Interviewer: The target is an archaeal DUF424 domain-containing protein: MALILKLHKTADSRKLVCVTDSDLLGKVFEDGSKQLDFSSAFYNGEEAGEDLIGKHVRSCYIAIFSGTEAVTLGLRLGAIEKENVLVVKGVPQGQCLVLNAVFR

The starting nanobody is: EVQLVESGGGLVQPGRSLTLSCAASGFTFGIDISGWYRQAPGKQRELVAAIGYRQSGYADSVKGRFTISRDNAKNSIYLQMNSLRPEDTALYYCARFVQRGGEPEEVWGQGTQVTVSS

Designer: All structures and binding effects here are computed predictions, not measurements.

Interviewer: Numbering each chain sequentially, what does the binder substitution Q99K do?

Designer: It ranks lower than the start, which remains the working design. Gln99 in CDR3 rests against target Phe42. The lysine variant cannot be placed reliably, so the structural cause is uncertain.

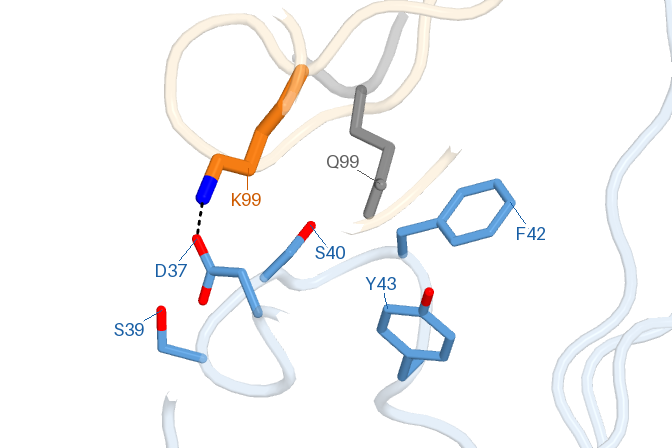
Q99K near target Asp37, Ser40 and Phe42, with the old side chain gray, the new one orange and target residues blue. Throughout, dashed lines are the polar contacts of just the one model drawn; the text goes by what most predictions agree on, which may be fewer bonds.

Interviewer: What about Y53A+G102E?

Designer: The ranking hardly moves, and neither is kept. In CDR2, Tyr53 covers target Asn84, Val85 and Leu86, whereas alanine only grazes Asn84. In CDR3, Glu102 settles against target Ala41, which glycine merely brushed. Gains may offset losses, but this trial cannot separate them.

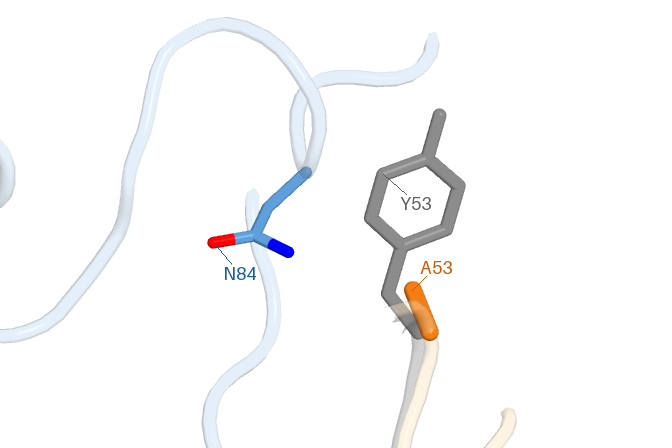
Y53A beside target Asn84, with the old binder overlaid on the new pose.

Interviewer: And E106Q?

Designer: It ranks about the same and is dropped. Glu106 in CDR3 skims target Thr10 and Ala11, and glutamine skims just Ala11, so the charge seems to matter little.

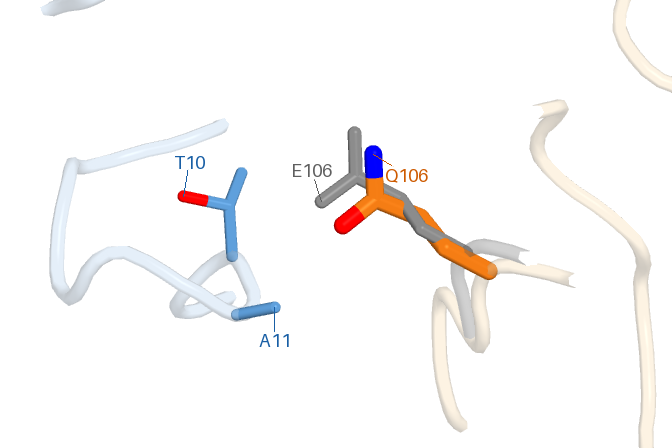
E106Q near target Thr10 and Ala11.

Interviewer: How does Q99E+E103D fare?

Designer: It comes out level, leaving the working design unchanged. Glu99 only brushes target Ser40 and Phe42, while binder residue 103 stays at the fringe of target His8. The added negative charge brings no evident benefit.

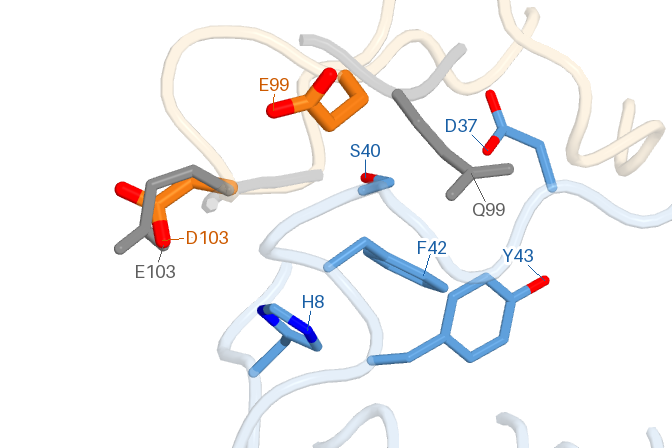
Q99E+E103D with target His8, Ser40 and Phe42.

Interviewer: What happens with Q99E+P104L?

Designer: This pair ranks higher and enters the working design. Pro104 in CDR3 contacts target His8 and Phe42; leucine keeps both and also reaches Thr10 and Leu16 on the target's strands. Glu99 stays against Phe42 and hydrogen-bonds to target Ser40. The longer hydrophobic side chain plausibly fills this patch better, though leucine's contribution is not isolated.

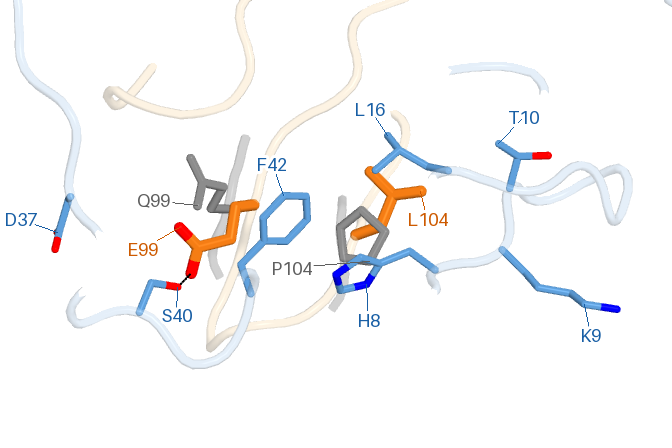
Q99E+P104L among target His8, Thr10, Leu16, Ser40 and Phe42.

Interviewer: And D32G+S56T?

Designer: The calculation favors it, and both carry forward. Gly32 in CDR1 only grazes target Gln95, as aspartate did. Thr56 in CDR2 brushes target Leu97, where serine had no lasting contact. Elsewhere, framework Tyr37 gains target Ala11 and Asp12, while binder Ile33 trades target Ile62 and Leu97 for Ile64. The benefit may be indirect, since the substituted residues' own contacts do not explain it.

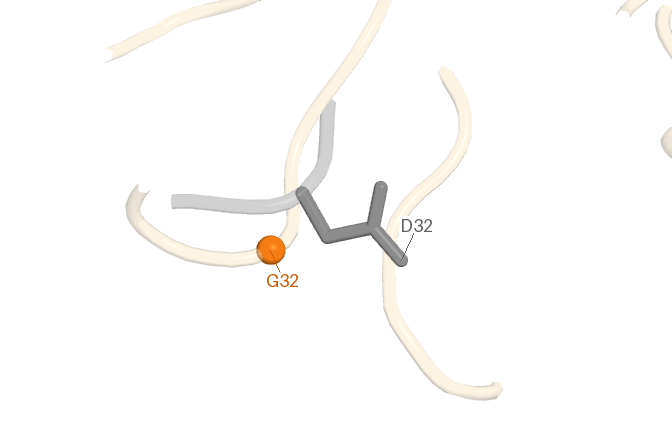
D32G, with no target residue near enough to be drawn.

Interviewer: What does I33L+E99D do?

Designer: It makes no clear difference and is not kept. In CDR1, Leu33 retains target Gln95 and exchanges Ile64 for Leu97. Asp99 meets target Ser40 and Phe42 as glutamate does, with a hydrogen bond to the serine. These similar side chains appear to do similar jobs.

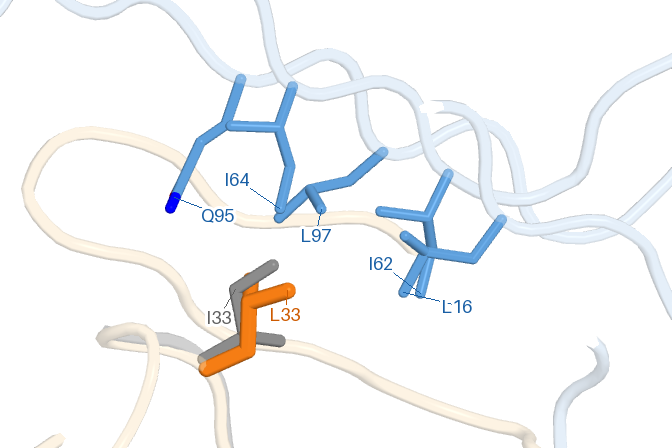
I33L near target Ile64, Gln95 and Leu97.

Interviewer: How about G52A?

Designer: It is expected to hurt, so glycine stays. Gly52 in CDR2 lies lightly against target Gln95 and Leu97. Alanine presses on target Cys96 and Leu97, but binder Ile33 loses target Ile64 and Gln95, and binder Tyr37 loses target Ala11. Even a methyl group may be enough to disturb the fit.

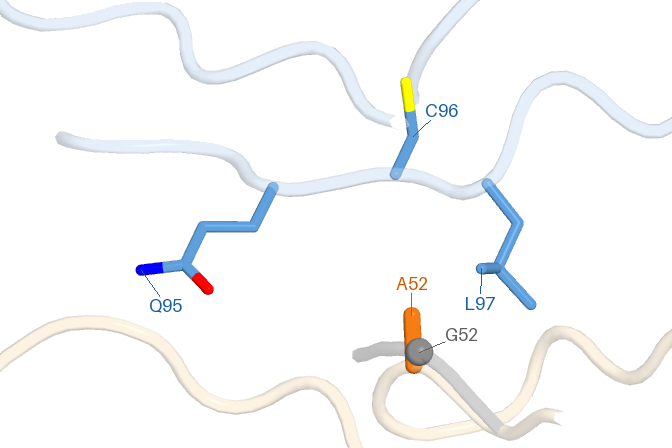
G52A by target Gln95, Cys96 and Leu97, with the old binder overlaid on the new pose.

Interviewer: And R54Y?

Designer: The rank is essentially unchanged, and arginine remains. Both side chains lie against target Asn84 and Leu86 from CDR2. Tyrosine adds target Val85, to no apparent advantage.

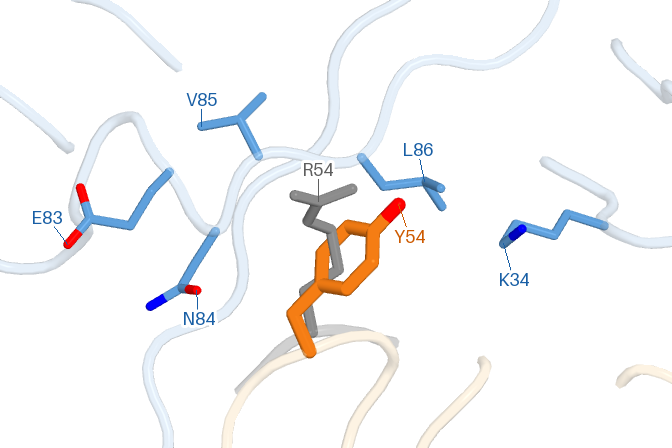
R54Y beside target Asn84, Val85 and Leu86.

Interviewer: What comes of L104W?

Designer: This variant is expected to be a weaker binder and is set aside. Tryptophan keeps target His8, Leu16 and Phe42 and hydrogen-bonds to the backbone of Lys9. However, it gives up target Thr10, and binder Phe97 loses target Leu16. The broad ring probably fits less well than branched leucine.

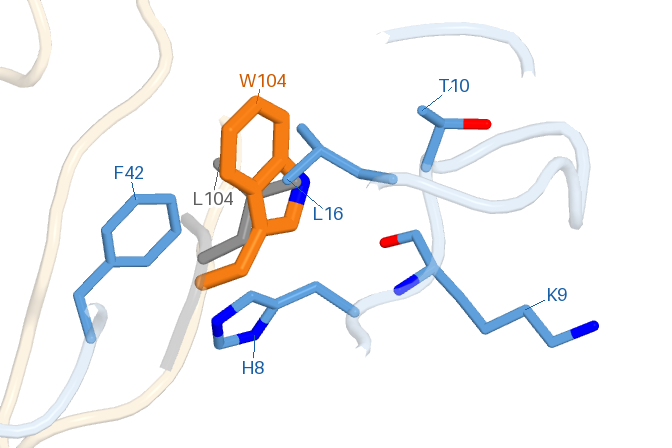
L104W among target His8, Lys9, Thr10, Leu16 and Phe42.

Interviewer: How does E106Y fare?

Designer: It ranks better and joins the working design. By this stage Glu106 rests on target Ala11 and hydrogen-bonds to its backbone. Tyrosine preserves both interactions and also lies against target Thr10. Since glutamine made no difference earlier, the ring's added surface is a likelier explanation than removal of the charge.

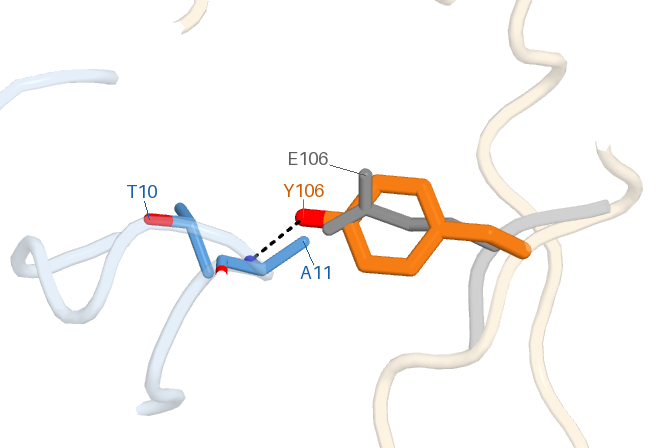
E106Y near target Thr10 and Ala11.

Interviewer: And G102D+L104T?

Designer: The pair is disfavored by the calculation and dropped. Where Gly102 made only glancing contacts, aspartate forms a salt bridge with target Lys6 and a backbone hydrogen bond to His8. Thr104 bonds to the backbone of target Lys9 but loses leucine's packing against His8, Thr10 and Phe42. The polar gains may not repay that loss, although either substitution could be responsible.

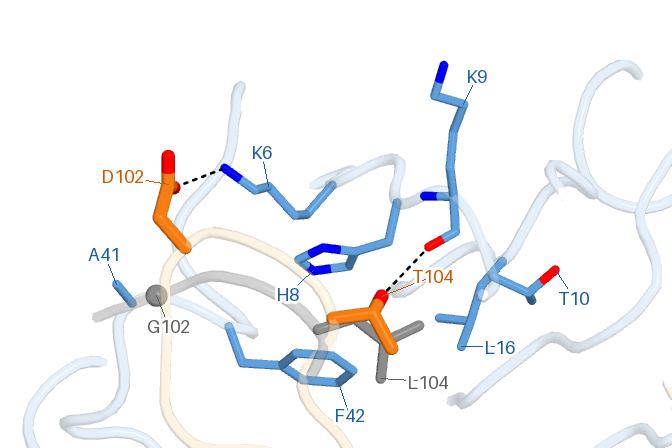
G102D+L104T with target Lys6, His8, Lys9, Thr10 and Phe42.

Interviewer: What about G52I+E103R?

Designer: It ranks far lower, and neither is kept. Ile52 pushes against target Gln95, Cys96 and Leu97, and the binder shifts, with its Phe29, Ile33 and Tyr37 each losing contacts. Arg103 lacks even glutamate's light touch on target His8 and Phe42. Crowding at position 52 would agree with the alanine trial, but arginine may contribute.

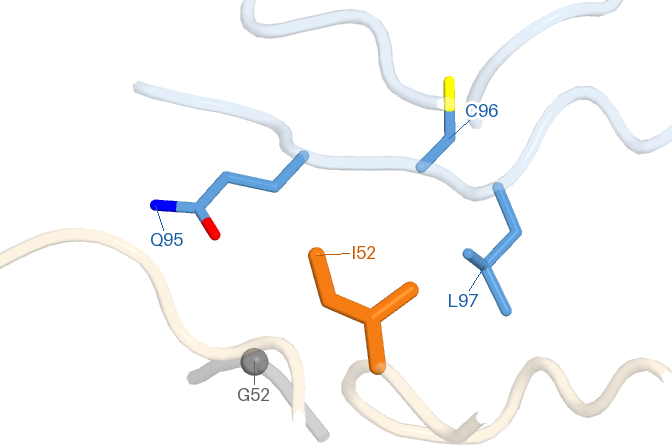
G52I beside target Gln95, Cys96 and Leu97.

Interviewer: What does F29D+Y58F do?

Designer: It ranks worse, so the working design stands. Phe29 in CDR1 lies across target Glu30, Lys34 and Gln35, whereas aspartate finds no steady partner. In CDR2, Tyr58's backbone hydrogen bond to target Asn100 gives way to faint contacts from phenylalanine. Either loss could matter.

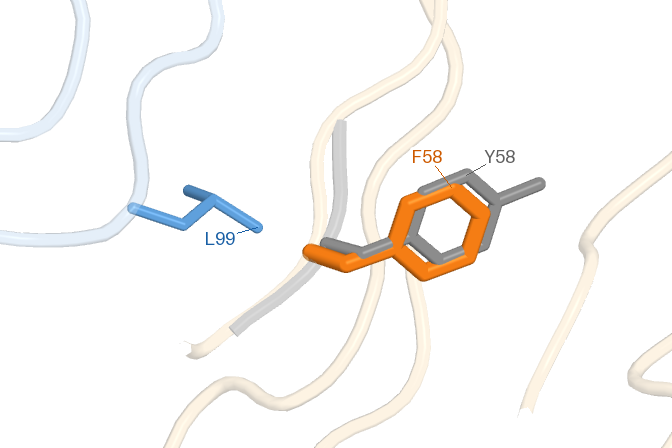
Y58F near target Leu99.

Interviewer: And Q55Y?

Designer: That substitution is expected to hurt and is not kept. Gln55 in CDR2 hydrogen-bonds to both the backbone and side chain of target Gln95. Tyrosine keeps the packing with target Gln95 and Leu97 and adds Asn84, but those bonds vanish, as does binder Tyr53's backbone bond to Gln95. An amide, able to both donate and accept hydrogen bonds, seems better shaped for this site.

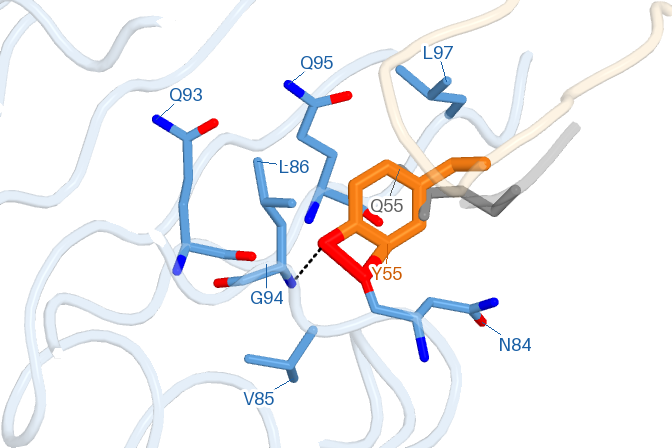
Q55Y among target Asn84, Gln95 and Leu97.

Interviewer: How about L104Y?

Designer: It ranks far worse, and leucine stays. Tyrosine keeps target His8 and Phe42 but trades Thr10 for Leu16, while binder Phe29 loses target Glu30, Lys34 and Gln35. As with tryptophan, the ring's shape may be unsuitable, here apparently unsettling CDR1 too.

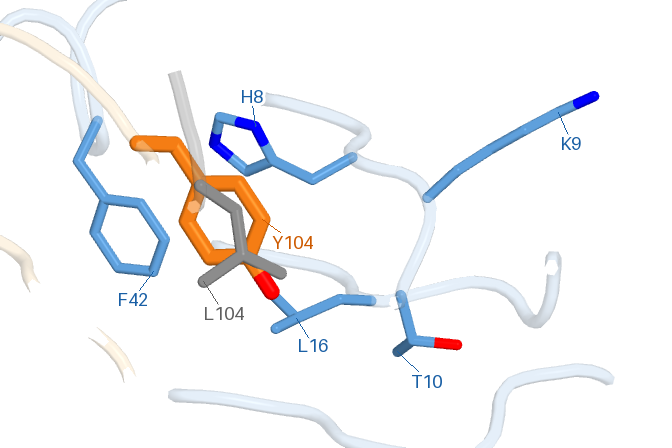
L104Y with target His8, Thr10, Leu16 and Phe42.

Interviewer: Which design ranks highest overall?

Designer: The one carrying D32G+S56T+Q99E+P104L+E106Y. It ranks far higher than the start, and its interface is predicted with confidence.

Its sequence is: EVQLVESGGGLVQPGRSLTLSCAASGFTFGIGISGWYRQAPGKQRELVAAIGYRQTGYADSVKGRFTISRDNAKNSIYLQMNSLRPEDTALYYCARFVERGGELEYVWGQGTQVTVSS

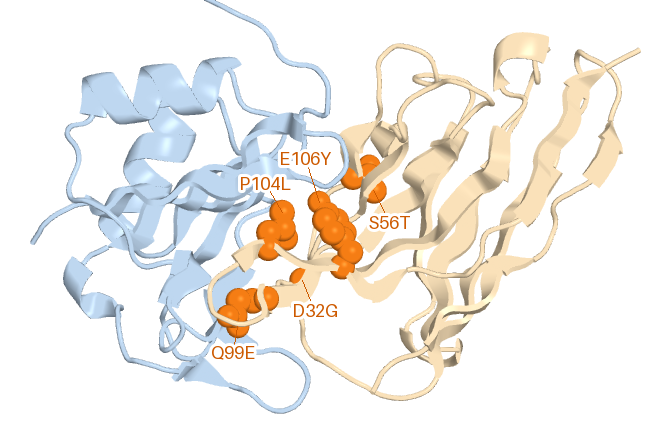
The whole final complex, with the target pale blue, the binder pale orange and side chains that differ from the start as orange spheres.

Interviewer: What does this target want from a binder?

Designer: In CDR3, the predictions favor leucine at 104 against target His8, Thr10 and Phe42, and tyrosine at 106 over Thr10 and Ala11. Binder position 99, beside target Ser40 and Phe42, accommodates glutamine or an acidic residue.

In CDR2, they favor glycine at 52 and a hydrogen-bonding glutamine at 55, both facing target Gln95 and Leu97. Binder Gly32 and Thr56 are supported only as a pair, as is keeping aromatic Phe29 and Tyr58. The framework adds to the modelled interface, with Tyr37 on target Ala11 and Asp12, Leu47 on target Tyr61 and Leu99, and Asp60 bonded to target Asn100.

The predictions argue against lysine at binder position 99, added bulk at 52, tyrosine at 55, and tryptophan or tyrosine at 104. A new contact is not enough in itself, since several lower-ranked variants gain one while giving up existing packing or hydrogen bonds.